The target is an Mss4-like protein from Spizellomyces.

Target sequence: MAADLVPYTTVQETHIQLTNEANANAHDIHCPACKSLILKRGVATQVEHDASVNLPSYTSTTAPPFNWAVPTMMHFENIGFSHAVDGRRFLACADCEGGPVGYAGEGTFLIAGDRVRYGVGR

Starting minibinder: GKKLKFILKVKASEFPKELRELIEELVEENEKYGFESDMTLVVRIPVKEINEEVEENAERFGFKYKGIDEEGNVVFERIVKPSELKELLEKIKQ

Computed backbone of the complex, before any changes:
């Protein structure tokens, strides 16, 4: 099956709906580097990014526009956790260790909406 | 199967403490939700900080040496089953 994995910029340009009626992710979520599946559709909830939290990155200088909230690490198909810094762990792809794609802290797992690819048409 | 990896990039002096804290967290999560897949633990420690104590602890905690990464860290790796988490925690506390 030919899968279109689209970046957030394409989502914005083409007005693709990212949430279903339950405010859950309407599309599978994939690693931007190696394309491995991180989250199946329907398992995460769209939430606002906490503006007080910096998501440090080797490559990003902007705050995420929103996050995908995941209630338990069991919902991830593929995820890696880095060491804790100030009570937070950065999230990465387990296959390639690419990231950070999000952060975890205080029992919450958050994937940055602009640091992943969306499996549209699946 | 699902792929859960935990990466500790730490100083040698932090290794046992940071690993213990991670394993305590994983024990709690496993009790609450029930993990169904193995987990990969990766520990990266600057090569210049490696000593006999670190190597003995890595071996005692069941880690395998995997080489030196591009940033100059020695890499230790262990694949752990959910059922092994409490046993590992007890070894770290000894």
């Amino acid at each position: 099956m030919a899968a279109d994995l689209v970046p957030y910029t394409t989502v914005q340009e083409t007005h693709i709906q990212l949430t279903n009626e339950a405010n859950a992710n309407a599309h599978d979520i994939h690693c931007p580097a190696c394309k491995s599946l991180i989250l199946k559709r329907g398992v995460a909830t769209q939430v606002e990014h906490d503006a007080s939290v910096n998501l440090p990155s080797y490559t990003s200088t902007t705050a995420p526009p929103f996050n995908w909230a995941v209630p338990t690490m069991m919902h991830f198909e593929n995820i890696g956790f880095s060491h804790a810094v100030d009570g937070r762990r950065f999230l990465a792809c387990a296959d390639c260790e690419g990231g950070p794609v999000g952060y975890a802290g205080e029992g919450t797992f958050l994937i940055a909406g602009d640091r992943v690819r969306y499996g549209v048409g699946r | 199967g699902k792929k859960l990896k935990f990466i500790l990039k730490v100083k040698a002096s932090e290794f046992p403490k940071e690993l213990r804290e991670l394993i305590e967290e994983l024990v709690e999560e496993n009790e609450k939700y029930g993990f169904e897949s193995d987990m990969t633990l990766v520990v990266r420690i600057p090569v210049k900080e490696i000593n006999e104590e670190v190597e003995e602890n890595a071996e005692r905690f069941g880690f395998k040496y995997k080489g030196i990464d591009e940033e100059g860290n020695v890499v230790f790796e262990r694949i752990v089953k959910p059922s092994e988490l409490k046993e590992l925690l007890e070894k770290i506390k000894q």

Every structure described here, and every gain, loss or lack of change in binding, is a computational estimate rather than a measurement.

Are K9T, V10I and F35M expected to increase affinity? The binder's Lys9 and Val10, on its first strand, only graze target His83, while its loop residue Phe35 rests against target Met73 and Met74.

Prediction: Yes, an increase is expected, and this variant becomes the reference, the design on which further substitutions are made. Ile10 now sits against target His83, and Met35 keeps both methionine contacts. Isoleucine's extra carbon may improve the fit, though no single substitution can be credited.

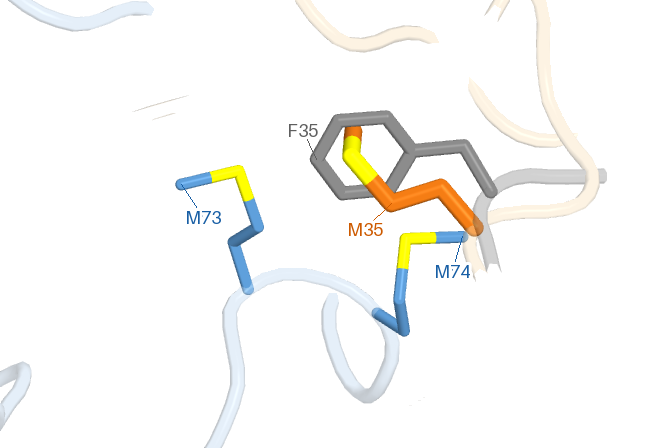
F35M beside target Met73 and Met74, with the old side chain gray, the new one orange and target residues blue. The close-ups each come from a single predicted structure, whose polar contacts are dashed; the text follows the consensus of the predictions, so the two can differ.

Following K5F, Y33W and S37P, how does the binder compare with the reference? Its Lys5 pairs backbones with target Ile79 and Phe81 and hydrogen-bonds to Ala94. Its first-helix Tyr33 bonds to the backbone of target Pro71 and touches Thr72, and its loop Ser37 brushes target Met74.

Prediction: It binds far worse. Pro37 gains contact with target Met74, but the bonds from positions 5 and 33 to target Phe81, Ala94 and Pro71 disappear, which probably outweighs that gain.

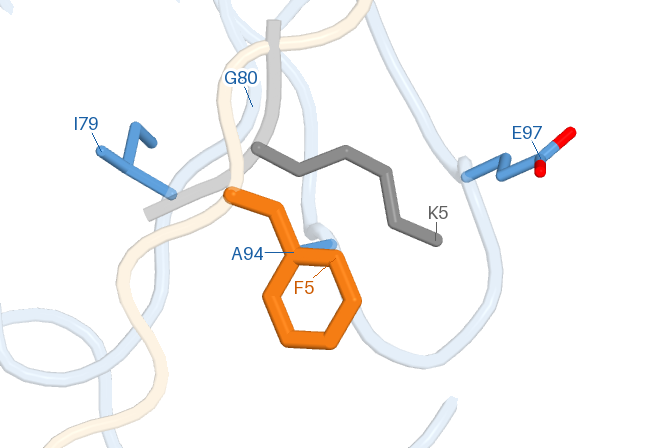
K5F with target Ile79, Gly80, Ala94 and Glu97.

Do K5R, F6M and Y33E compromise binding? Besides Lys5 and Tyr33, this replaces the binder's Phe6, whose ring lies against target Met73 and Phe81.

Prediction: Yes, severely. No reliable bound arrangement emerges, so there are no new contacts to inspect. Removing two aromatic rings from the interface is a plausible cause.

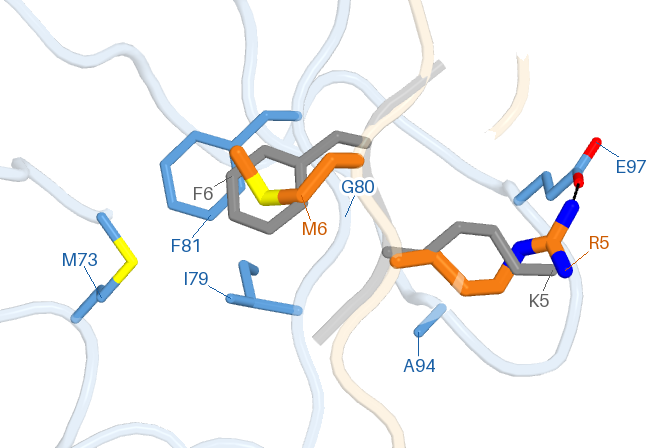
K5R and F6M near target Met73, Phe81, Ala94 and Glu97.

Would E29V tighten or loosen the grip on the target? Glu29, on the binder's first helix, hydrogen-bonds to target Thr72 and the backbone of Met73, and also leans on that methionine.

Prediction: Loosen it. Val29 still touches target Met73, but its hydrocarbon side chain can make neither hydrogen bond, suggesting that those bonds matter.

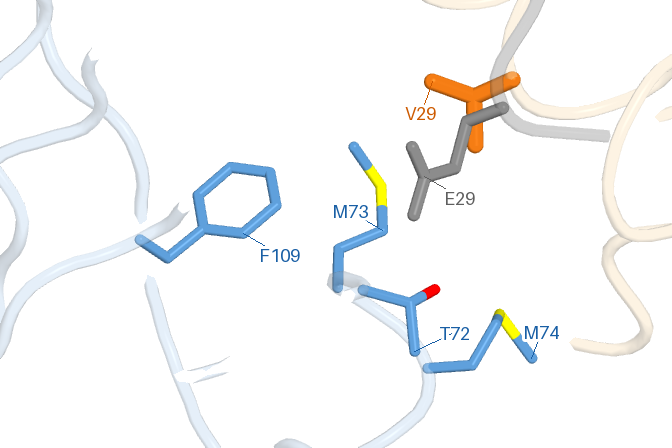
E29V with target Thr72, Met73, Met74 and Phe109.

Should we expect K2S, K3Q and L4F to boost binding? The binder's Lys2, just before the first strand, bonds to the backbone of target Met74 and forms a salt bridge with Glu77. Its Lys3 pairs backbones with target Glu77 and Ile79 and bridges to Asp95, while its Leu4 touches target Met73.

Prediction: No, expect a steep decline. The binder cannot be placed with confidence. Losing two positive charges opposite acidic residues may be responsible, as may the added bulk at position 4.

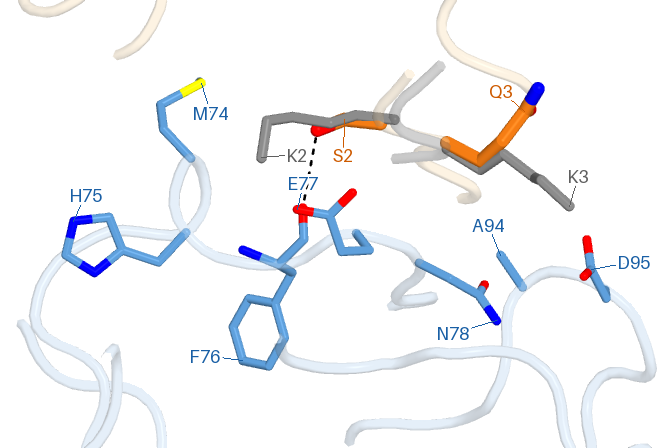
K3Q and K2S near target Met74, Glu77 and Asp95.

Are I7L, Y33T and R44H expected to raise affinity? The binder's Ile7 pairs backbones with target Phe81 and His83 and lies against Glu97. Its second-strand Arg44 forms a salt bridge with that glutamate, and its Tyr33 reaches target Pro71 and Thr72.

Prediction: No; a decrease is expected. Leu7 loses the backbone bond to target His83, while Thr33 and His44 scarcely reach target Thr72 and Glu97, respectively. Both seem too short, and histidine is also usually uncharged.

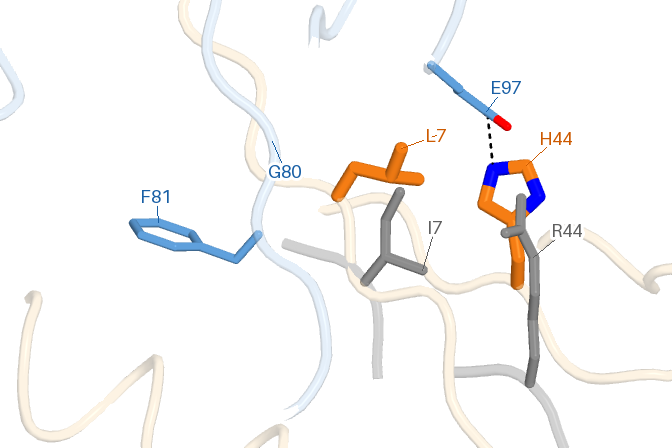
I7L and R44H with target Gly80, Phe81 and Glu97.

After K5Y, I7V and E29L, how does binding compare with the reference? The binder's Lys5 and Ile7 both pair with the target's strand, and its Glu29 bonds to target Thr72 and Met73.

Prediction: It is far weaker, and no dependable complex is modelled. Leucine cannot supply glutamate's hydrogen bonds, and altering the strand at the same time may compound the loss.

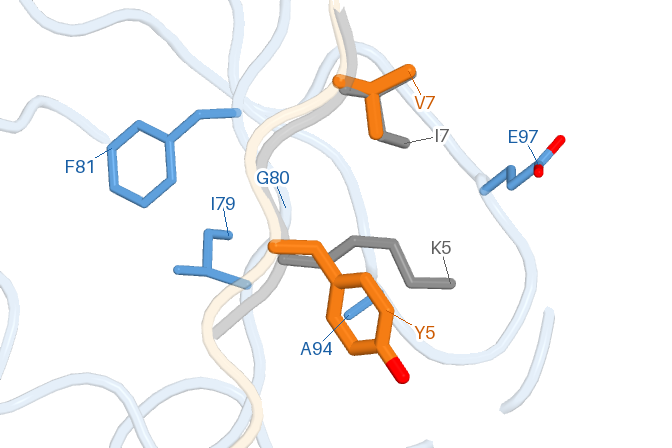
K5Y and I7V near target Ile79, Phe81, Ala94 and Glu97.

Does E36F compromise binding? Glu36, in a binder loop, makes only glancing contact with target Met74.

Prediction: No, binding is about the same, and the reference is kept. Phe36 settles against target Met74, but this extra nonpolar contact brings no evident benefit.

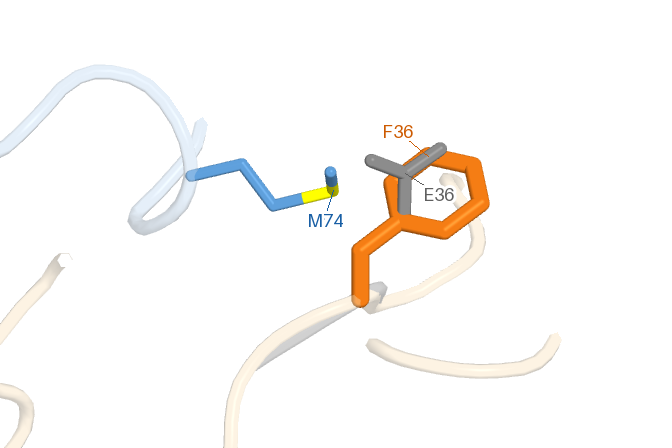
E36F beside target Met74.

Would E21D, E29M and V74E tighten or loosen the grip? On the binder's first helix, Glu21 skims target Arg89 and Glu29 bonds to target Thr72 and Met73. The binder's own Val74, on its fourth strand, has no lasting target contact.

Prediction: Loosen it. Neither Asp21 nor Glu74 engages the target, and Met29 touches target Met73 without hydrogen bonds. Binder Leu26 also loses contact with that methionine, and Tyr33 its bond to target Pro71. As with E29V, the missing glutamate is a likely contributor.

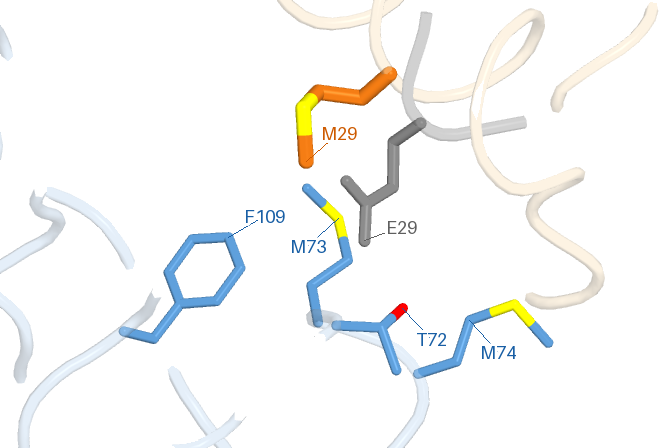
E29M with target Thr72, Met73, Met74 and Phe109.

Should we expect a boost from E25L? Glu25, on the binder's first helix, forms a salt bridge with target Arg89.

Prediction: No, expect a decline. Leu25 lies against target Met73 instead, while binder Leu4 loses its contact there. The new nonpolar contact apparently cannot replace the charge pair.

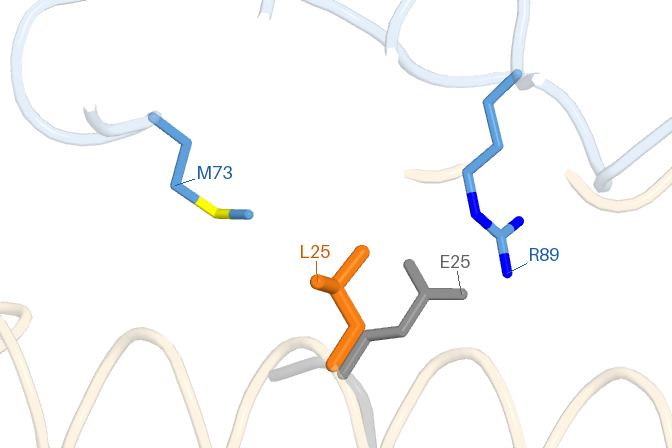
E25L with target Met73 and Arg89.

Is K11P expected to increase affinity? Lys11 sits in the loop after the binder's first strand and makes no consistent contact with the target.

Prediction: Yes, an increase is expected, and Pro11 joins the reference. It does not engage the target either, so contacts do not explain the gain. Proline restricts the backbone and might steady the end of the binding strand.

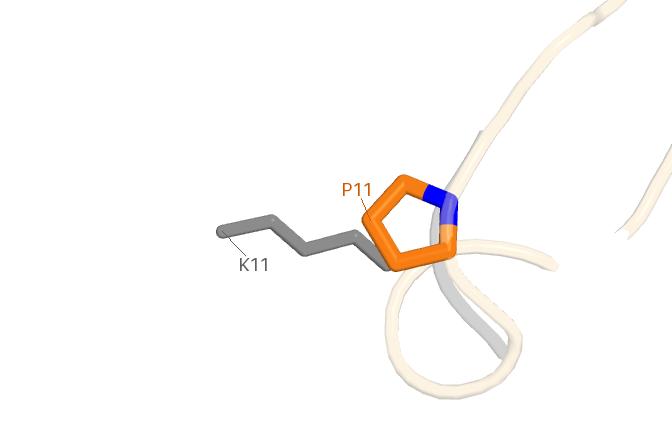
K11P, with no target residue near enough to be drawn.

Following Y33H, how does the binder compare with the new reference? Its Tyr33 rests on target Thr72 and hydrogen-bonds to the backbone of Pro71.

Prediction: It binds worse. His33 keeps the contact with target Thr72 but loses the hydrogen bond, and binder Leu4 picks up target Met74. The smaller ring probably cannot match the reach of tyrosine's hydroxyl.

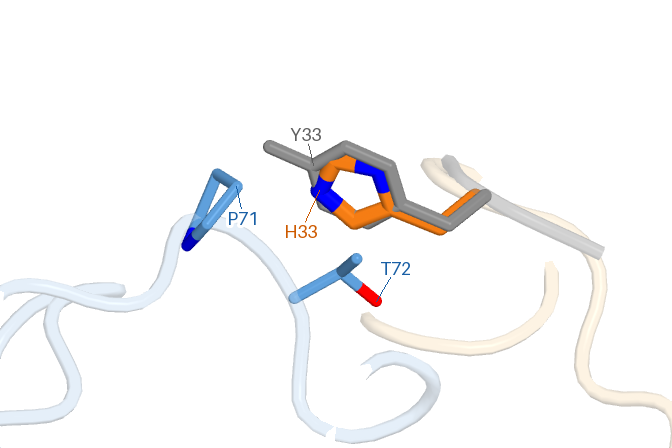
Y33H beside target Pro71 and Thr72.

Do K3Y, L8I and E21Y compromise binding? The binder's Lys3 pairs with the target backbone and bridges to target Asp95, its first-strand Leu8 touches target His83, and its Glu21 just reaches target Arg89.

Prediction: Yes, badly, with no trustworthy placement of the binder. Both variants lacking Lys3 fare this way, which points to its salt bridge, although neither tests it alone.

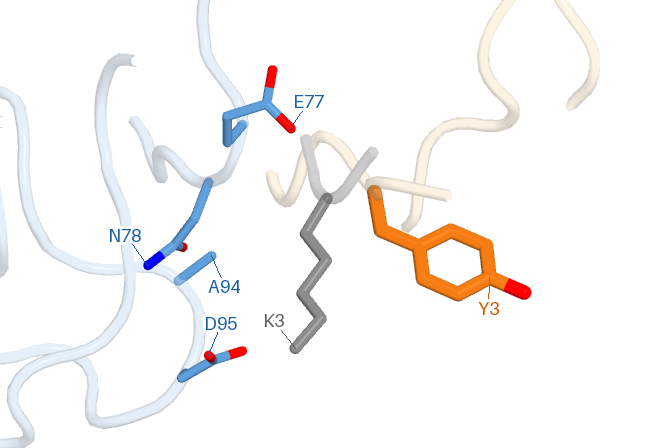
K3Y with target Glu77, Asn78, Ala94 and Asp95.

Would E36N, S37V and I92V tighten or loosen the grip? The binder's loop residues Glu36 and Ser37 only brush target Met74, and its third-helix Ile92 has no regular target contact.

Prediction: Tighten it, and all three enter the reference. Val37 nestles against target Met74, Asn36 still only grazes it, and Val92 stays out of contact. Binder Met35 lets go of target Met73. A small nonpolar side chain beside methionine may be the benefit, but valine's share is not isolated.

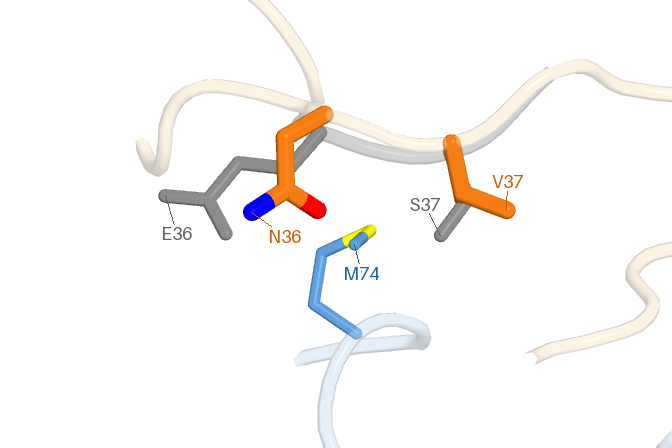
S37V and E36N beside target Met74.

Should we expect I7Y, L26W and E29T to boost binding? The binder's Ile7 lies against target Glu97, its first-helix Leu26 touches target Met73, and its Glu29 bonds to target Thr72 and Met73.

Prediction: No, expect a large decline. Tyr7 keeps the strand pairing, adds contacts with target Gly80 and Phe81, and bonds to the backbones of Cys93 and Ala94. However, Trp26 disengages and Thr29 lacks the glutamate's hydrogen bonds. Binder Lys5 loses a salt bridge to target Glu97, and binder Phe6 and Leu22 lose target Met73 and Arg89, respectively. These scattered losses seem to outweigh the local gain.

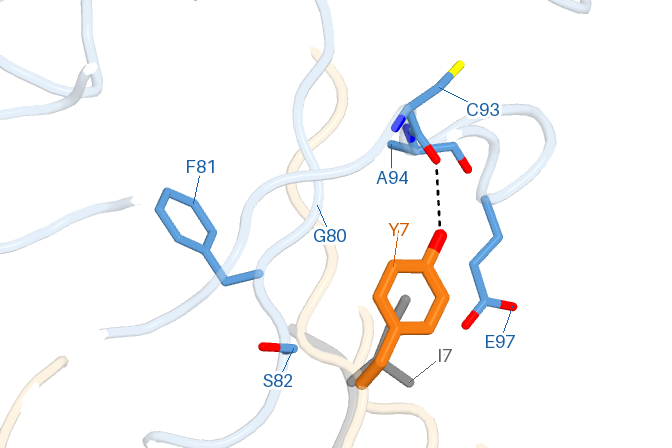
I7Y among target Gly80, Phe81, Cys93, Ala94 and Glu97.

Are K2I, E25L and E29D expected to raise affinity? The binder's Lys2 bonds to the backbone of target Met74 and touches Glu77, its Glu25 pairs with target Arg89, and its Glu29 bonds to target Thr72 and Met73.

Prediction: No; a large decrease is expected. Ile2 touches target Met74 and Asp29 touches target Met73, but the polar bonds at all three positions vanish. Aspartate keeps glutamate's charge yet appears too short to do its job.

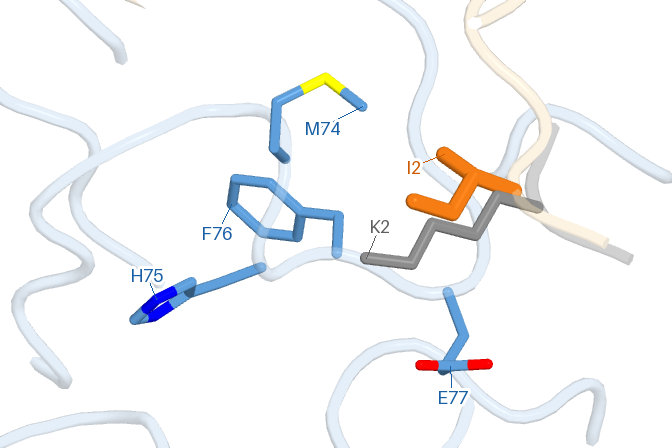
K2I with target Met74, His75, Phe76 and Glu77.

After P16I, how does the binder compare with the reference? Pro16, early in its first helix, has no persistent target contact.

Prediction: It binds comparably, and the reference stands. Ile16 also stays out of the interface, which probably explains the indifference.

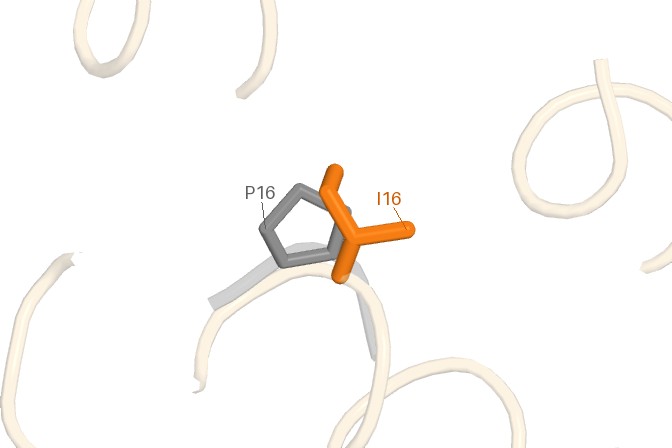
P16I, with no target residue close enough to show.

Does I7K compromise binding? The binder's Ile7 pairs backbones with target Phe81 and His83 while resting against Glu97.

Prediction: Yes, greatly. Lys7 keeps the backbone bonds and trades that packing for a salt bridge with target Glu97. Binder Lys5 and Arg44 already pair with this glutamate in the reference, so another charge may offer little in return for losing a nonpolar, strand-favoring side chain.

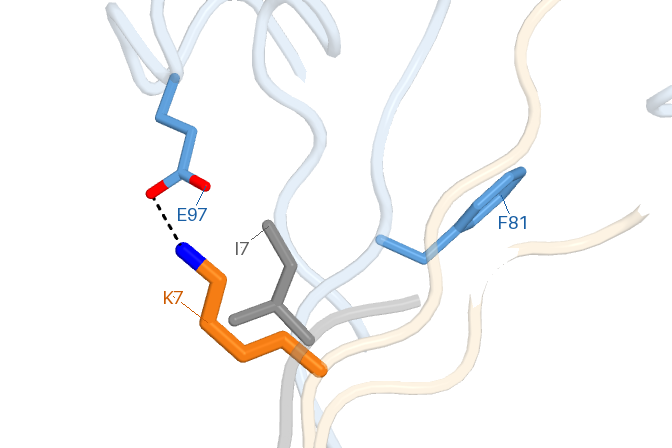
I7K beside target Phe81 and Glu97.

The best design overall carries K9T, V10I, K11P, F35M, E36N, S37V and I92V. It is predicted to bind far better than the starting design, with a confidently modelled interface.

Final sequence: GKKLKFILTIPASEFPKELRELIEELVEENEKYGMNVDMTLVVRIPVKEINEEVEENAERFGFKYKGIDEEGNVVFERIVKPSELKELLEKVKQ

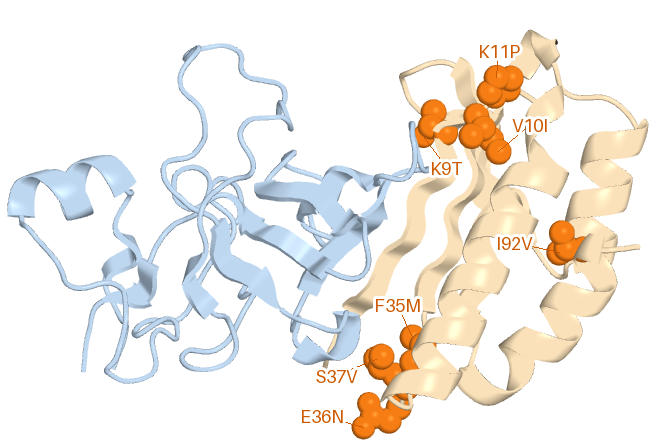
The final complex, with the target pale blue, the binder pale orange and side chains that differ from the start as orange spheres.

What, then, does this target want from a binder? The predictions favor a strand whose positions 3, 5 and 7 pair with the target backbone from Glu77 to His83. They favor positive charges at binder Lys3, Lys5 and Arg44, facing target Asp95 and Glu97, with binder Lys2 bonding to the backbone of target Met74. Nonpolar side chains complete the strand: Phe6 against target Met73 and Phe81, isoleucine at position 7, and Leu8 and Ile10 against target His83.

On the binder's helix, single substitutions support Glu25 for its salt bridge to target Arg89, and Glu29 and Tyr33 for their hydrogen bonds to the target's Pro71 to Met73 stretch. In the binder's loops, the predictions favor Pro11 and, less certainly, Met35 and Val37 beside target Met74. They argue against placing lysine at position 7, shortening side chains that reach a polar partner, and giving up a hydrogen bond or salt bridge merely to add nonpolar contact.